The target was a flagellar export chaperone protein from Salinisphaera, and the binder a helical miniprotein of 73 residues.

Target sequence: MNEQQQDIVAGYAALLELNKKMIEIAVAGEWENLVEMKSEHLCQVETLMSIEYDVAVNDAFREAKRAVLIQIAATEQELRDRLQLRMDELSGAISQARSQRRVKKAYEKAAIC

Starting binder sequence: MNVKELVKLVKKIFKRGGEEDLEEFKKKVKELKEALEKSDVGSEENFIKKIAKNDLKIMELLVEIAKEKKNKK

Modelled complex:
């Protein structure tokens, strides 16, 4: 691979590392930090898009990029899943869980009897 | 693609967003999604385009989280 191809593969590797950090931030519930890091991620995606537009392609470059992209796709899916679960929790699941907990407590008391 | 304006808007919404900011965010996201659909990056697999689309989805989810925090008055 030439130097430009190596730089692009390193760019994809940097996106993967940001994804891993964002998953940790999402688990911790640090939403403002998550916004900051996703913003950096999107800026880097724009940069890669402009650089990769006219790059030479060969099999070595294609294979190195594919190896990183598989991990990017997996970490993207995990981040989406965690955010969707948090969104479900905030939008009404907490209120439903609170109400269901009181109903469940009453049901458990009745079942003993 | 004008990602800097979208980034500024999302940060503003998280800090103190109103209905006008949310409507502008929705408009900007729609414009970026359309630009991505029309862009021909010449790539055989268009992976960077898919990553960009996912970033926009994540930004939408983050804005929804901000909106729900605000509704918890």
């Amino acid at each position: 691979m030439n130097e430009q191809q190596q730089d692009i593969v390193a760019g994809y590797a940097a996106l993967l590392e940001l994804n891993k950090k964002m998953i940790e931030i999402a688990v911790a519930g640090e939403w403002e930090n998550l916004v900051e890091m996703k913003s950096e991620h999107l800026c880097q995606v724009e940069t890669l898009m402009s650089i990769e537009y006219d790059v030479a392609v060969n099999d070595a470059f294609r294979e190195a990029k594919r190896a990183v992209l598989i991990q990017i796709a997996a970490t993207e899916q995990e981040l989406r899943d965690r955010l969707q679960l948090r969104m479900d929790e905030l939008s009404g699941a907490i209120s439903q869980a609170r109400s269901q907990r009181r109903v469940k407590k009453a049901y458990e008391k009745a079942a003993i009897c | 693609m004008n990602v800097k304006e979208l980034v500024k808007l999302v940060k503003k919404i998280f800090k103190r967003g109103g209905e006008e900011d949310l409507e502008e965010f929705k408009k900007k996201v729609k414009e970026l999604k359309e630009a991505l659909e029309k862009s021909d990056v010449g790539s055989e697999e268009n992976f960077i385009k898919k990553i960009a689309k996912n970033d926009l989805k994540i930004m939408e989810l983050l804005v929804e989280i901000a909106k729900e925090k605000k509704n918890k008055k």

The site was a helical surface of the target where hydrophobic residues such as Trp31, Val35, Leu42 and Leu83 lay among charged ones such as Lys38, Glu76 and Arg80. The binder met it mainly through its first and third helices. All structures and all gains, losses and ties described here were computed rather than measured. Throughout, substituted residues belong to the binder and their contact partners to the target.

The first candidate had tryptophan in place of Phe14, histidine in place of Leu36 and tryptophan in place of Phe47. The original residues touched Trp31 and Val35, Met49, and Leu69, respectively. It was predicted to bind about as tightly as the starting design, which was retained. Trp14 also reached Glu32 and His36 hydrogen-bonded to Glu46, but the loss of binder Asn54's hydrogen bond to Glu76 may have offset these additions.

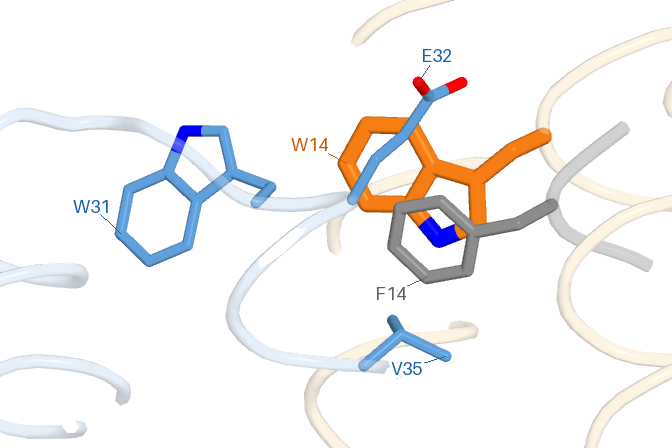
Tryptophan (orange) in place of Phe14 (gray), with target Trp31, Glu32 and Val35 (blue). Throughout, dashed lines are the polar contacts of just the one model drawn; the discussion ignores those that don't recur across predictions.

Next came aspartate in place of Glu64, which lay against Met87, and tyrosine in place of Lys72, which grazed Leu90 and Ile94. Predicted binding was flat, and neither was kept. Asp64 still met Met87 and Tyr72 rested on Ala93 and Ile94, apparently adding little at this edge.

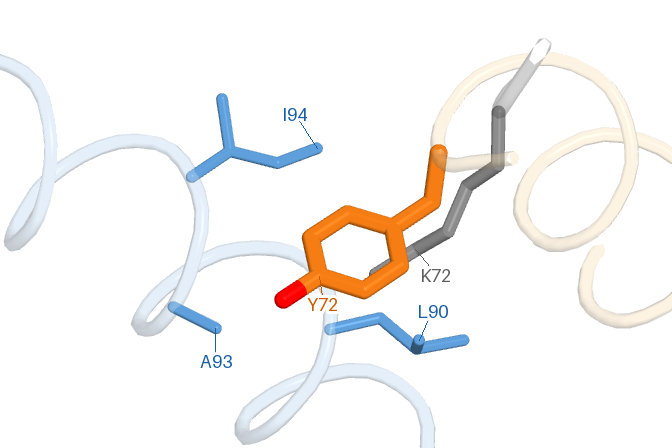
Tyrosine in place of Lys72, with target Leu90, Ala93 and Ile94.

Another candidate combined glutamine in place of Asn2, leucine in place of Phe14 and proline in place of Ile51. Asn2 had brushed Glu46, Phe14 had covered Trp31 and Val35, and Ile51 had packed against Tyr12 and Ile72. Computed affinity fell sharply. Leu14 retained only Val35, and Pro51 scarcely reached the target. Proline, which lacks a backbone amide hydrogen, may also have disturbed the third helix.

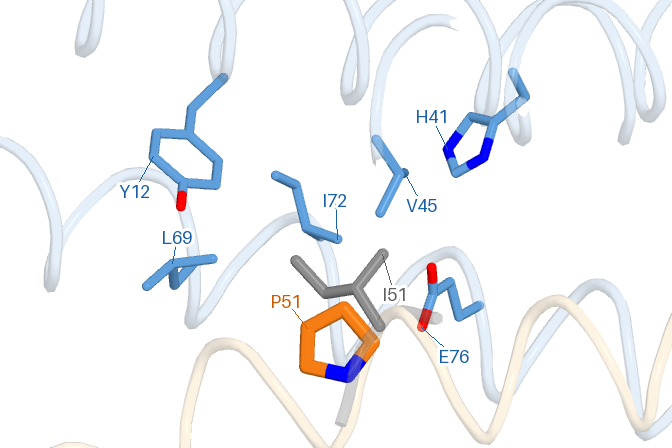
Proline in place of Ile51, with target Tyr12, Leu69, Ile72 and Glu76.

Valine in place of Ile51 was then paired with arginine in place of Ile65, whose partners were Trp31, Leu83 and Met87. This variant was predicted to bind far worse. The binder shifted, Val51 lost Tyr12 and Arg65 lost Leu83. A shorter side chain at one hydrophobic patch and a charge at another could each have contributed.

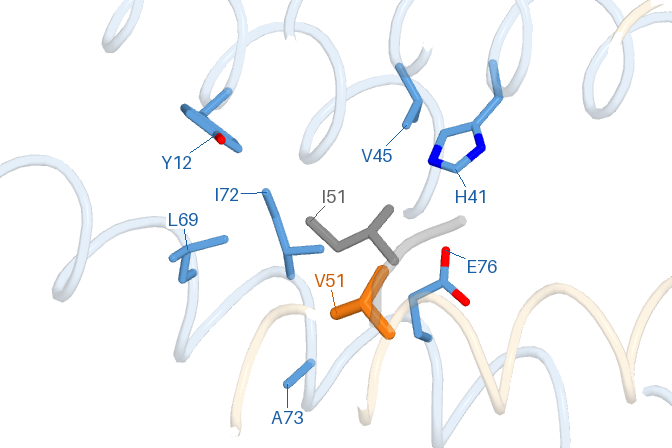
Valine in place of Ile51, with target Tyr12, Ile72, Ala73 and Glu76.

The following candidate had methionine in place of Phe14, beside Trp31 and Val35, and isoleucine in place of Leu61, which touched Leu83. The model expected improved binding, and this became the best design so far. Met14 kept only Val35 and Ile61 merely skimmed Met87, so the contacts did not explain the gain.

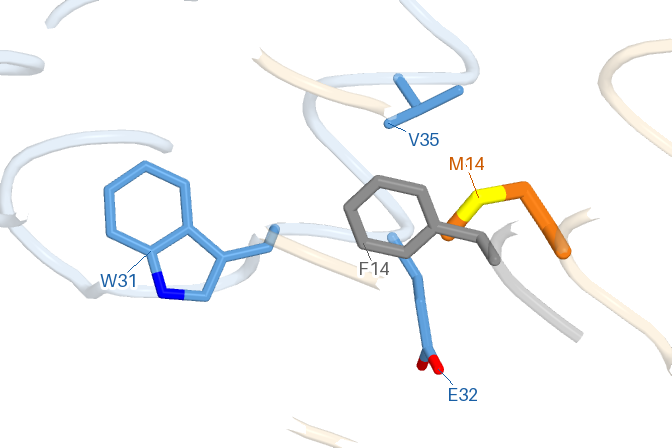
Methionine in place of Phe14, with target Trp31, Glu32 and Val35.

On that background, isoleucine was tried in place of both Asn54, which hydrogen-bonded to Glu76 and Arg80, and Val63, which had no stable partner. The candidate was predicted to bind much more loosely. Ile63 remained out of contact, while Ile54 lay against the same charged residues without hydrogen bonding, probably a poor exchange.

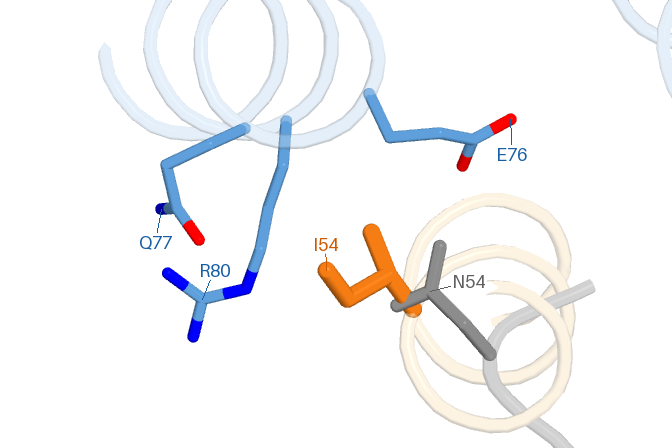
Isoleucine in place of Asn54, with target Glu76, Gln77 and Arg80.

Isoleucine in place of Asn54 recurred with alanine in place of Val3, which nestled against Leu42, Cys43 and Glu46. Predicted binding was steeply down. The binder moved, Ala3 made only glancing contact, and Ile54 sat among Glu76, Gln77 and Arg80. Lost packing and unsatisfied polar groups were both plausible causes.

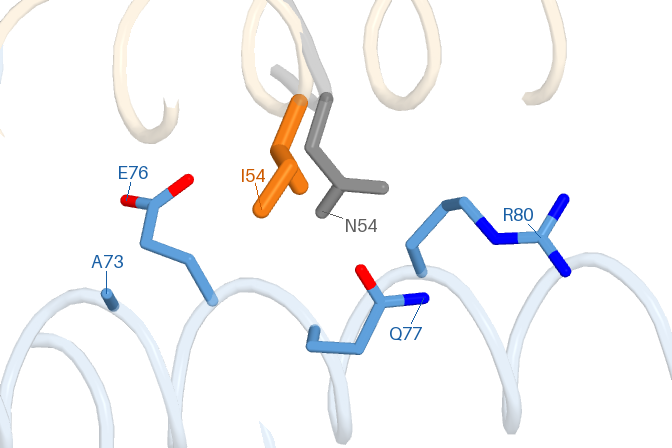
Isoleucine in place of Asn54, with target Glu76, Gln77 and Arg80, the earlier binder overlaid on the new pose.

Tyrosine was then put in place of both Val3 and Lys11, the latter salt-bridged to Glu36. Modelled affinity dropped greatly. Tyr3 kept Leu42 and Glu46 but lost Cys43, and Tyr11 only brushed the surface. The rings seemingly could not replace a compact fit and a charge pair.

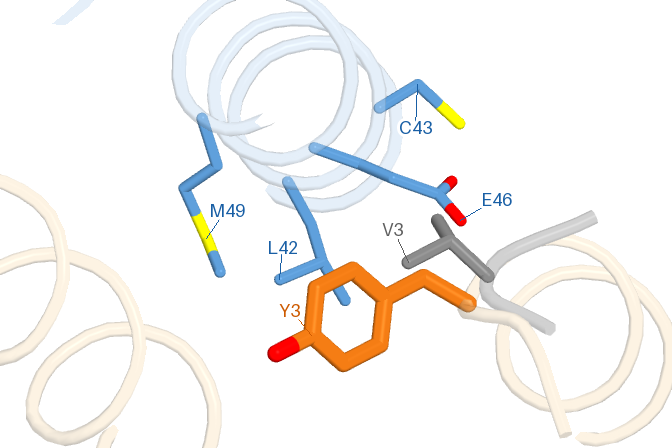
Tyrosine in place of Val3, with target Leu42, Cys43 and Glu46.

The next candidate carried leucine in place of Asp55 and lysine in place of Met59. Asp55 had a salt bridge to Lys38, a hydrogen bond to His41 and contact with Leu42, while Met59 lay on Lys38 and Ser39. The variant was expected to bind far worse, and no reliable binding arrangement emerged. Removing a negative charge and adding a positive one beside the target's Lys38 may have caused repulsion, though no contacts could confirm this.

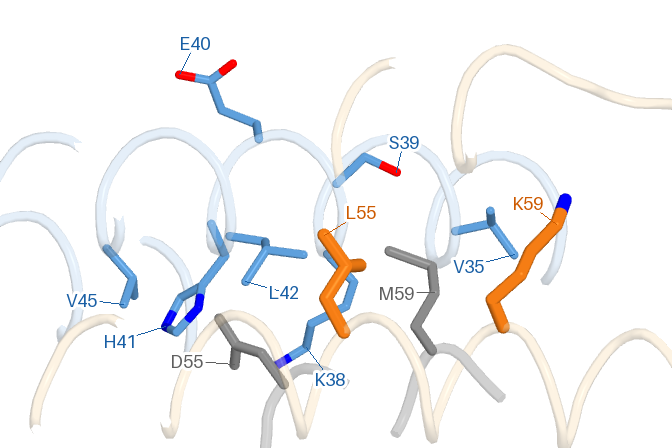
Leucine in place of Asp55 and lysine in place of Met59, overlaid on the earlier pose with target Lys38, Ser39, His41 and Leu42.

Lysine in place of Val7, which touched Ser39, was combined with valine in place of Met59. The model expected diminished binding. Lys7 formed a salt bridge with Glu40, but Val59 no longer reached Ser39 and binder Ile51 lost Tyr12. The new charge pair perhaps did not repay the lost packing.

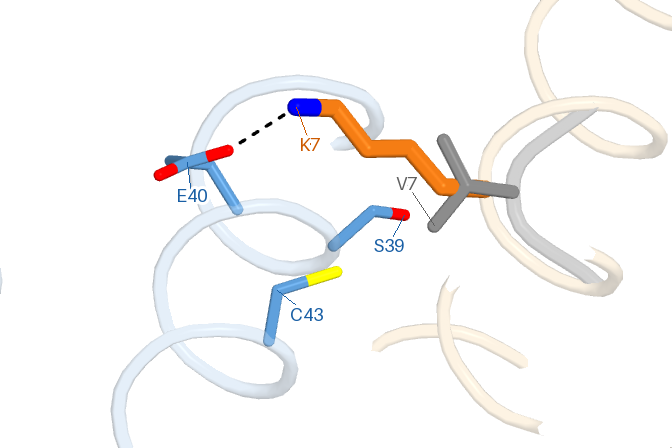
Lysine in place of Val7, with target Ser39, Glu40 and Cys43.

A further candidate had phenylalanine in place of Glu45, alanine in place of Asp55 and isoleucine in place of Ala66. Of these, only Asp55 had steady contacts, bonding to Lys38 and His41 while lying near the like-charged Glu76. It was predicted to bind more tightly and became the best design so far. Phe45 packed against Met49 and Tyr53, Ile66 against Trp31 and Glu32, and Ala55 against Leu42. Added hydrophobic coverage and relief of repulsion may together have outweighed the lost polar bonds.

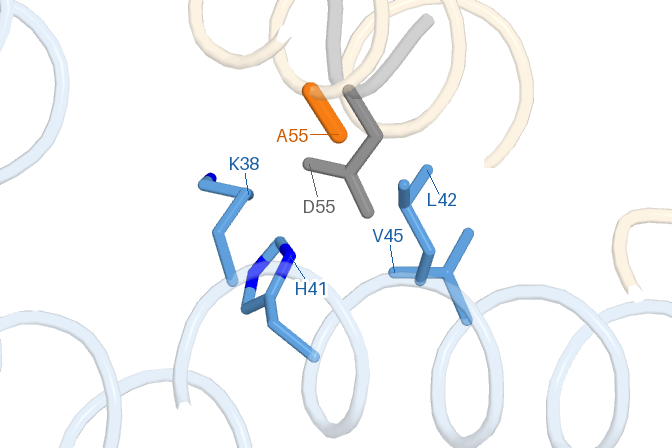
Alanine in place of Asp55, with target Lys38, His41 and Leu42.

That design was given leucine in place of Gly17, valine in place of Ile48 and isoleucine in place of Asn54. Gly17 had no regular partner, Ile48 touched Tyr12, Val45, Leu48 and Met49, and Asn54 now only rested against Glu76. Predicted binding was far down. Leu17 found no partner, and Val48 exchanged Val45 and Leu48 for Leu69. Ile54 had again accompanied a large loss, suggesting a poor match to its polar surroundings, although it was never tested alone.

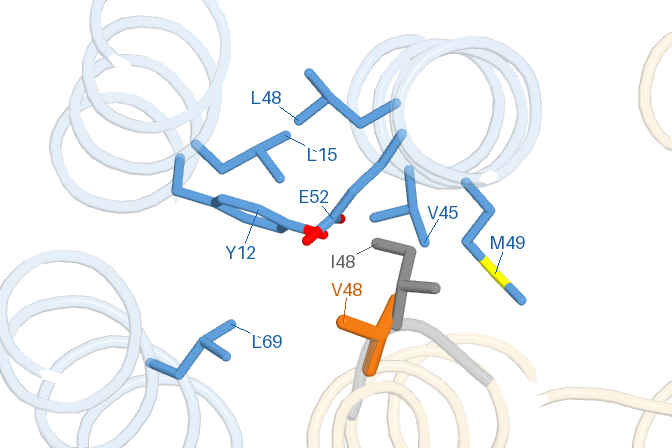
Valine in place of Ile48, with target Tyr12, Val45, Leu48, Met49 and Leu69.

Alanine in place of Val3 was next paired with aspartate in place of Glu44, which touched Val57 and formed salt bridges with Arg62 and Lys65. Computed affinity went down. Ala3 kept the valine's partners, whereas Asp44 lost Val57 and the salt bridge to Lys65, possibly for lack of reach.

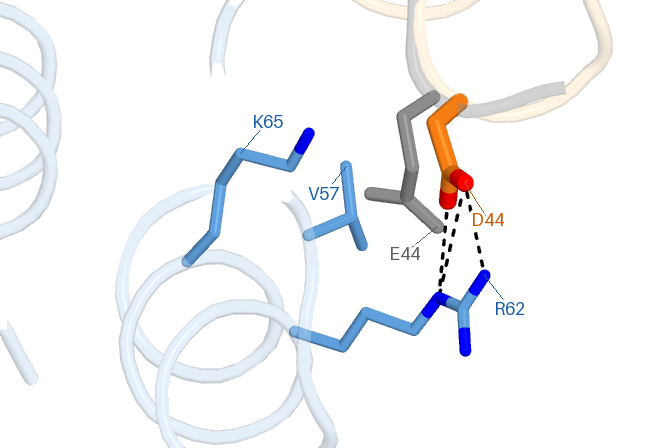
Aspartate in place of Glu44, with target Val57, Arg62 and Lys65.

Another candidate had leucine in place of Phe47, arginine in place of Leu56 and leucine in place of Lys57. The original residues lay on Leu69, on Leu42 and near the like-charged Arg80, respectively. The variant was predicted to bind much worse. The binder shifted, Leu47 met Leu69 and Ile70, and Leu57 met Arg80. Arg56 made no lasting contact, so uncovering the target's Leu42 may have been part of the cost.

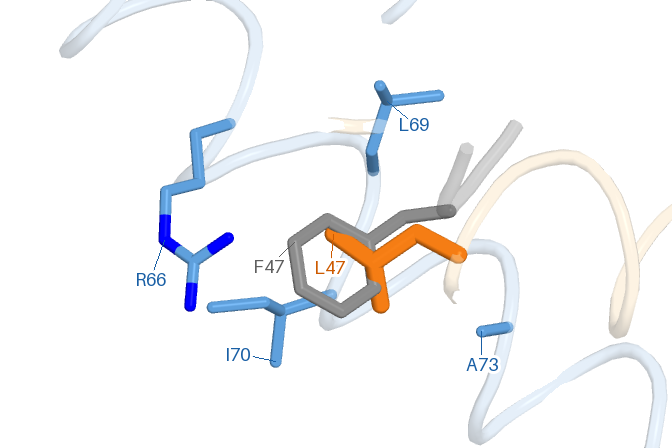
Leucine in place of Phe47, with target Leu69 and Ile70, the earlier binder overlaid on the new pose.

Valine in place of Ile48, beside Tyr12 and Met49, returned with glutamate in place of Lys57, beside Arg80. The model expected improved binding, and this became the best design so far. Glu57 formed a salt bridge with Arg80, Val48 reached Leu69, and binder Phe47 spread onto Ile70 and Ala73. Turning repulsion into attraction was the likeliest explanation, though the valine's share could not be separated.

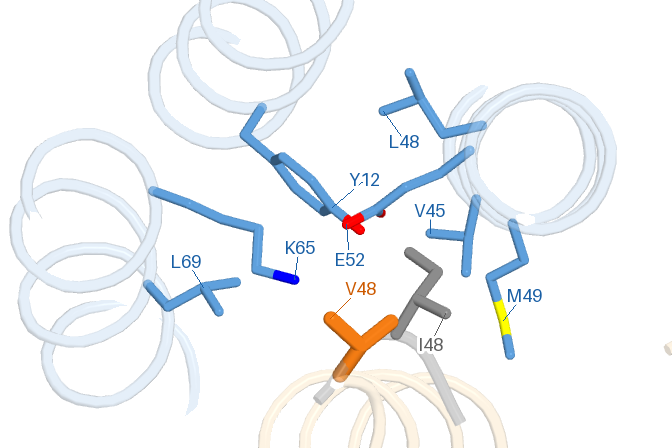
Valine in place of Ile48, with target Tyr12, Met49 and Leu69.

Alanine in place of Val3 and aspartate in place of Glu44 were then tried on this background. Val3 still met Leu42, Cys43 and Glu46, while Glu44 paired with Arg62 and the backbone hydrogen bond to Lys65 remained. The candidate was predicted to bind far more loosely. Both new residues kept these partners, leaving the size of the loss largely unexplained, although binder Phe47 and Val48 lost some packing.

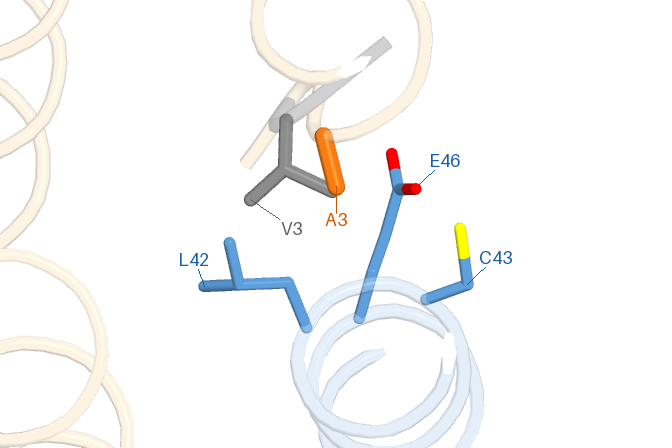
Alanine in place of Val3, with target Leu42, Cys43 and Glu46.

The best design overall therefore carried Met14, Phe45, Val48, Ala55, Glu57, Ile61 and Ile66. It had a confidently modelled interface and was predicted to bind far better than the starting design.

Final binder sequence: MNVKELVKLVKKIMKRGGEEDLEEFKKKVKELKEALEKSDVGSEFNFVKKIAKNALEIMEILVEIIKEKKNKK

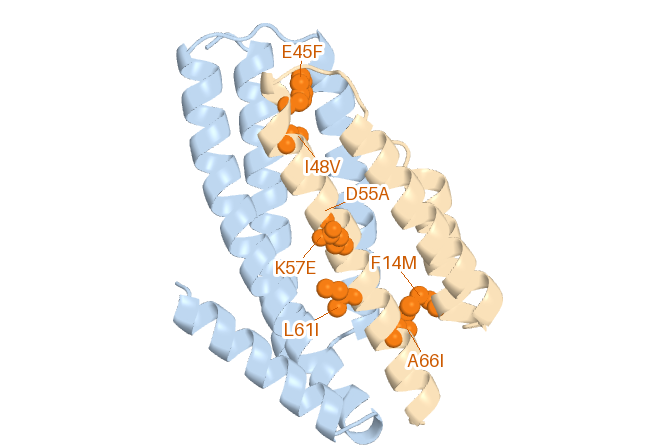
The final complex, with the target pale blue, the binder pale orange and the substituted side chains as orange spheres.

The predictions favored hydrophobic side chains along most of this site, with the caution that every substitution was tested in company. At one end, binder Met14, Leu62, Ile65 and Ile66 covered the target's Trp31, Val35 and Leu83. Toward the other, binder Phe45, Phe47, Val48 and Ile51 covered Tyr53, Met49, Leu69 and Ile72. Around the target's Leu42, the favored arrangement was a medium-sized valine at binder position 3, a small alanine at 55, leucine at 56 and methionine at 59.

The target's charged residues appeared to want polar partners: asparagine at binder position 54 for Glu76 and Arg80, glutamate at 57 for Arg80, and glutamate at 44 for Arg62. The predictions disfavored combinations containing proline in the third helix, isoleucine at 54, alanine or tyrosine at 3, shortened side chains at 44, 51 or 59, or positive charges at 56, 59 or 65.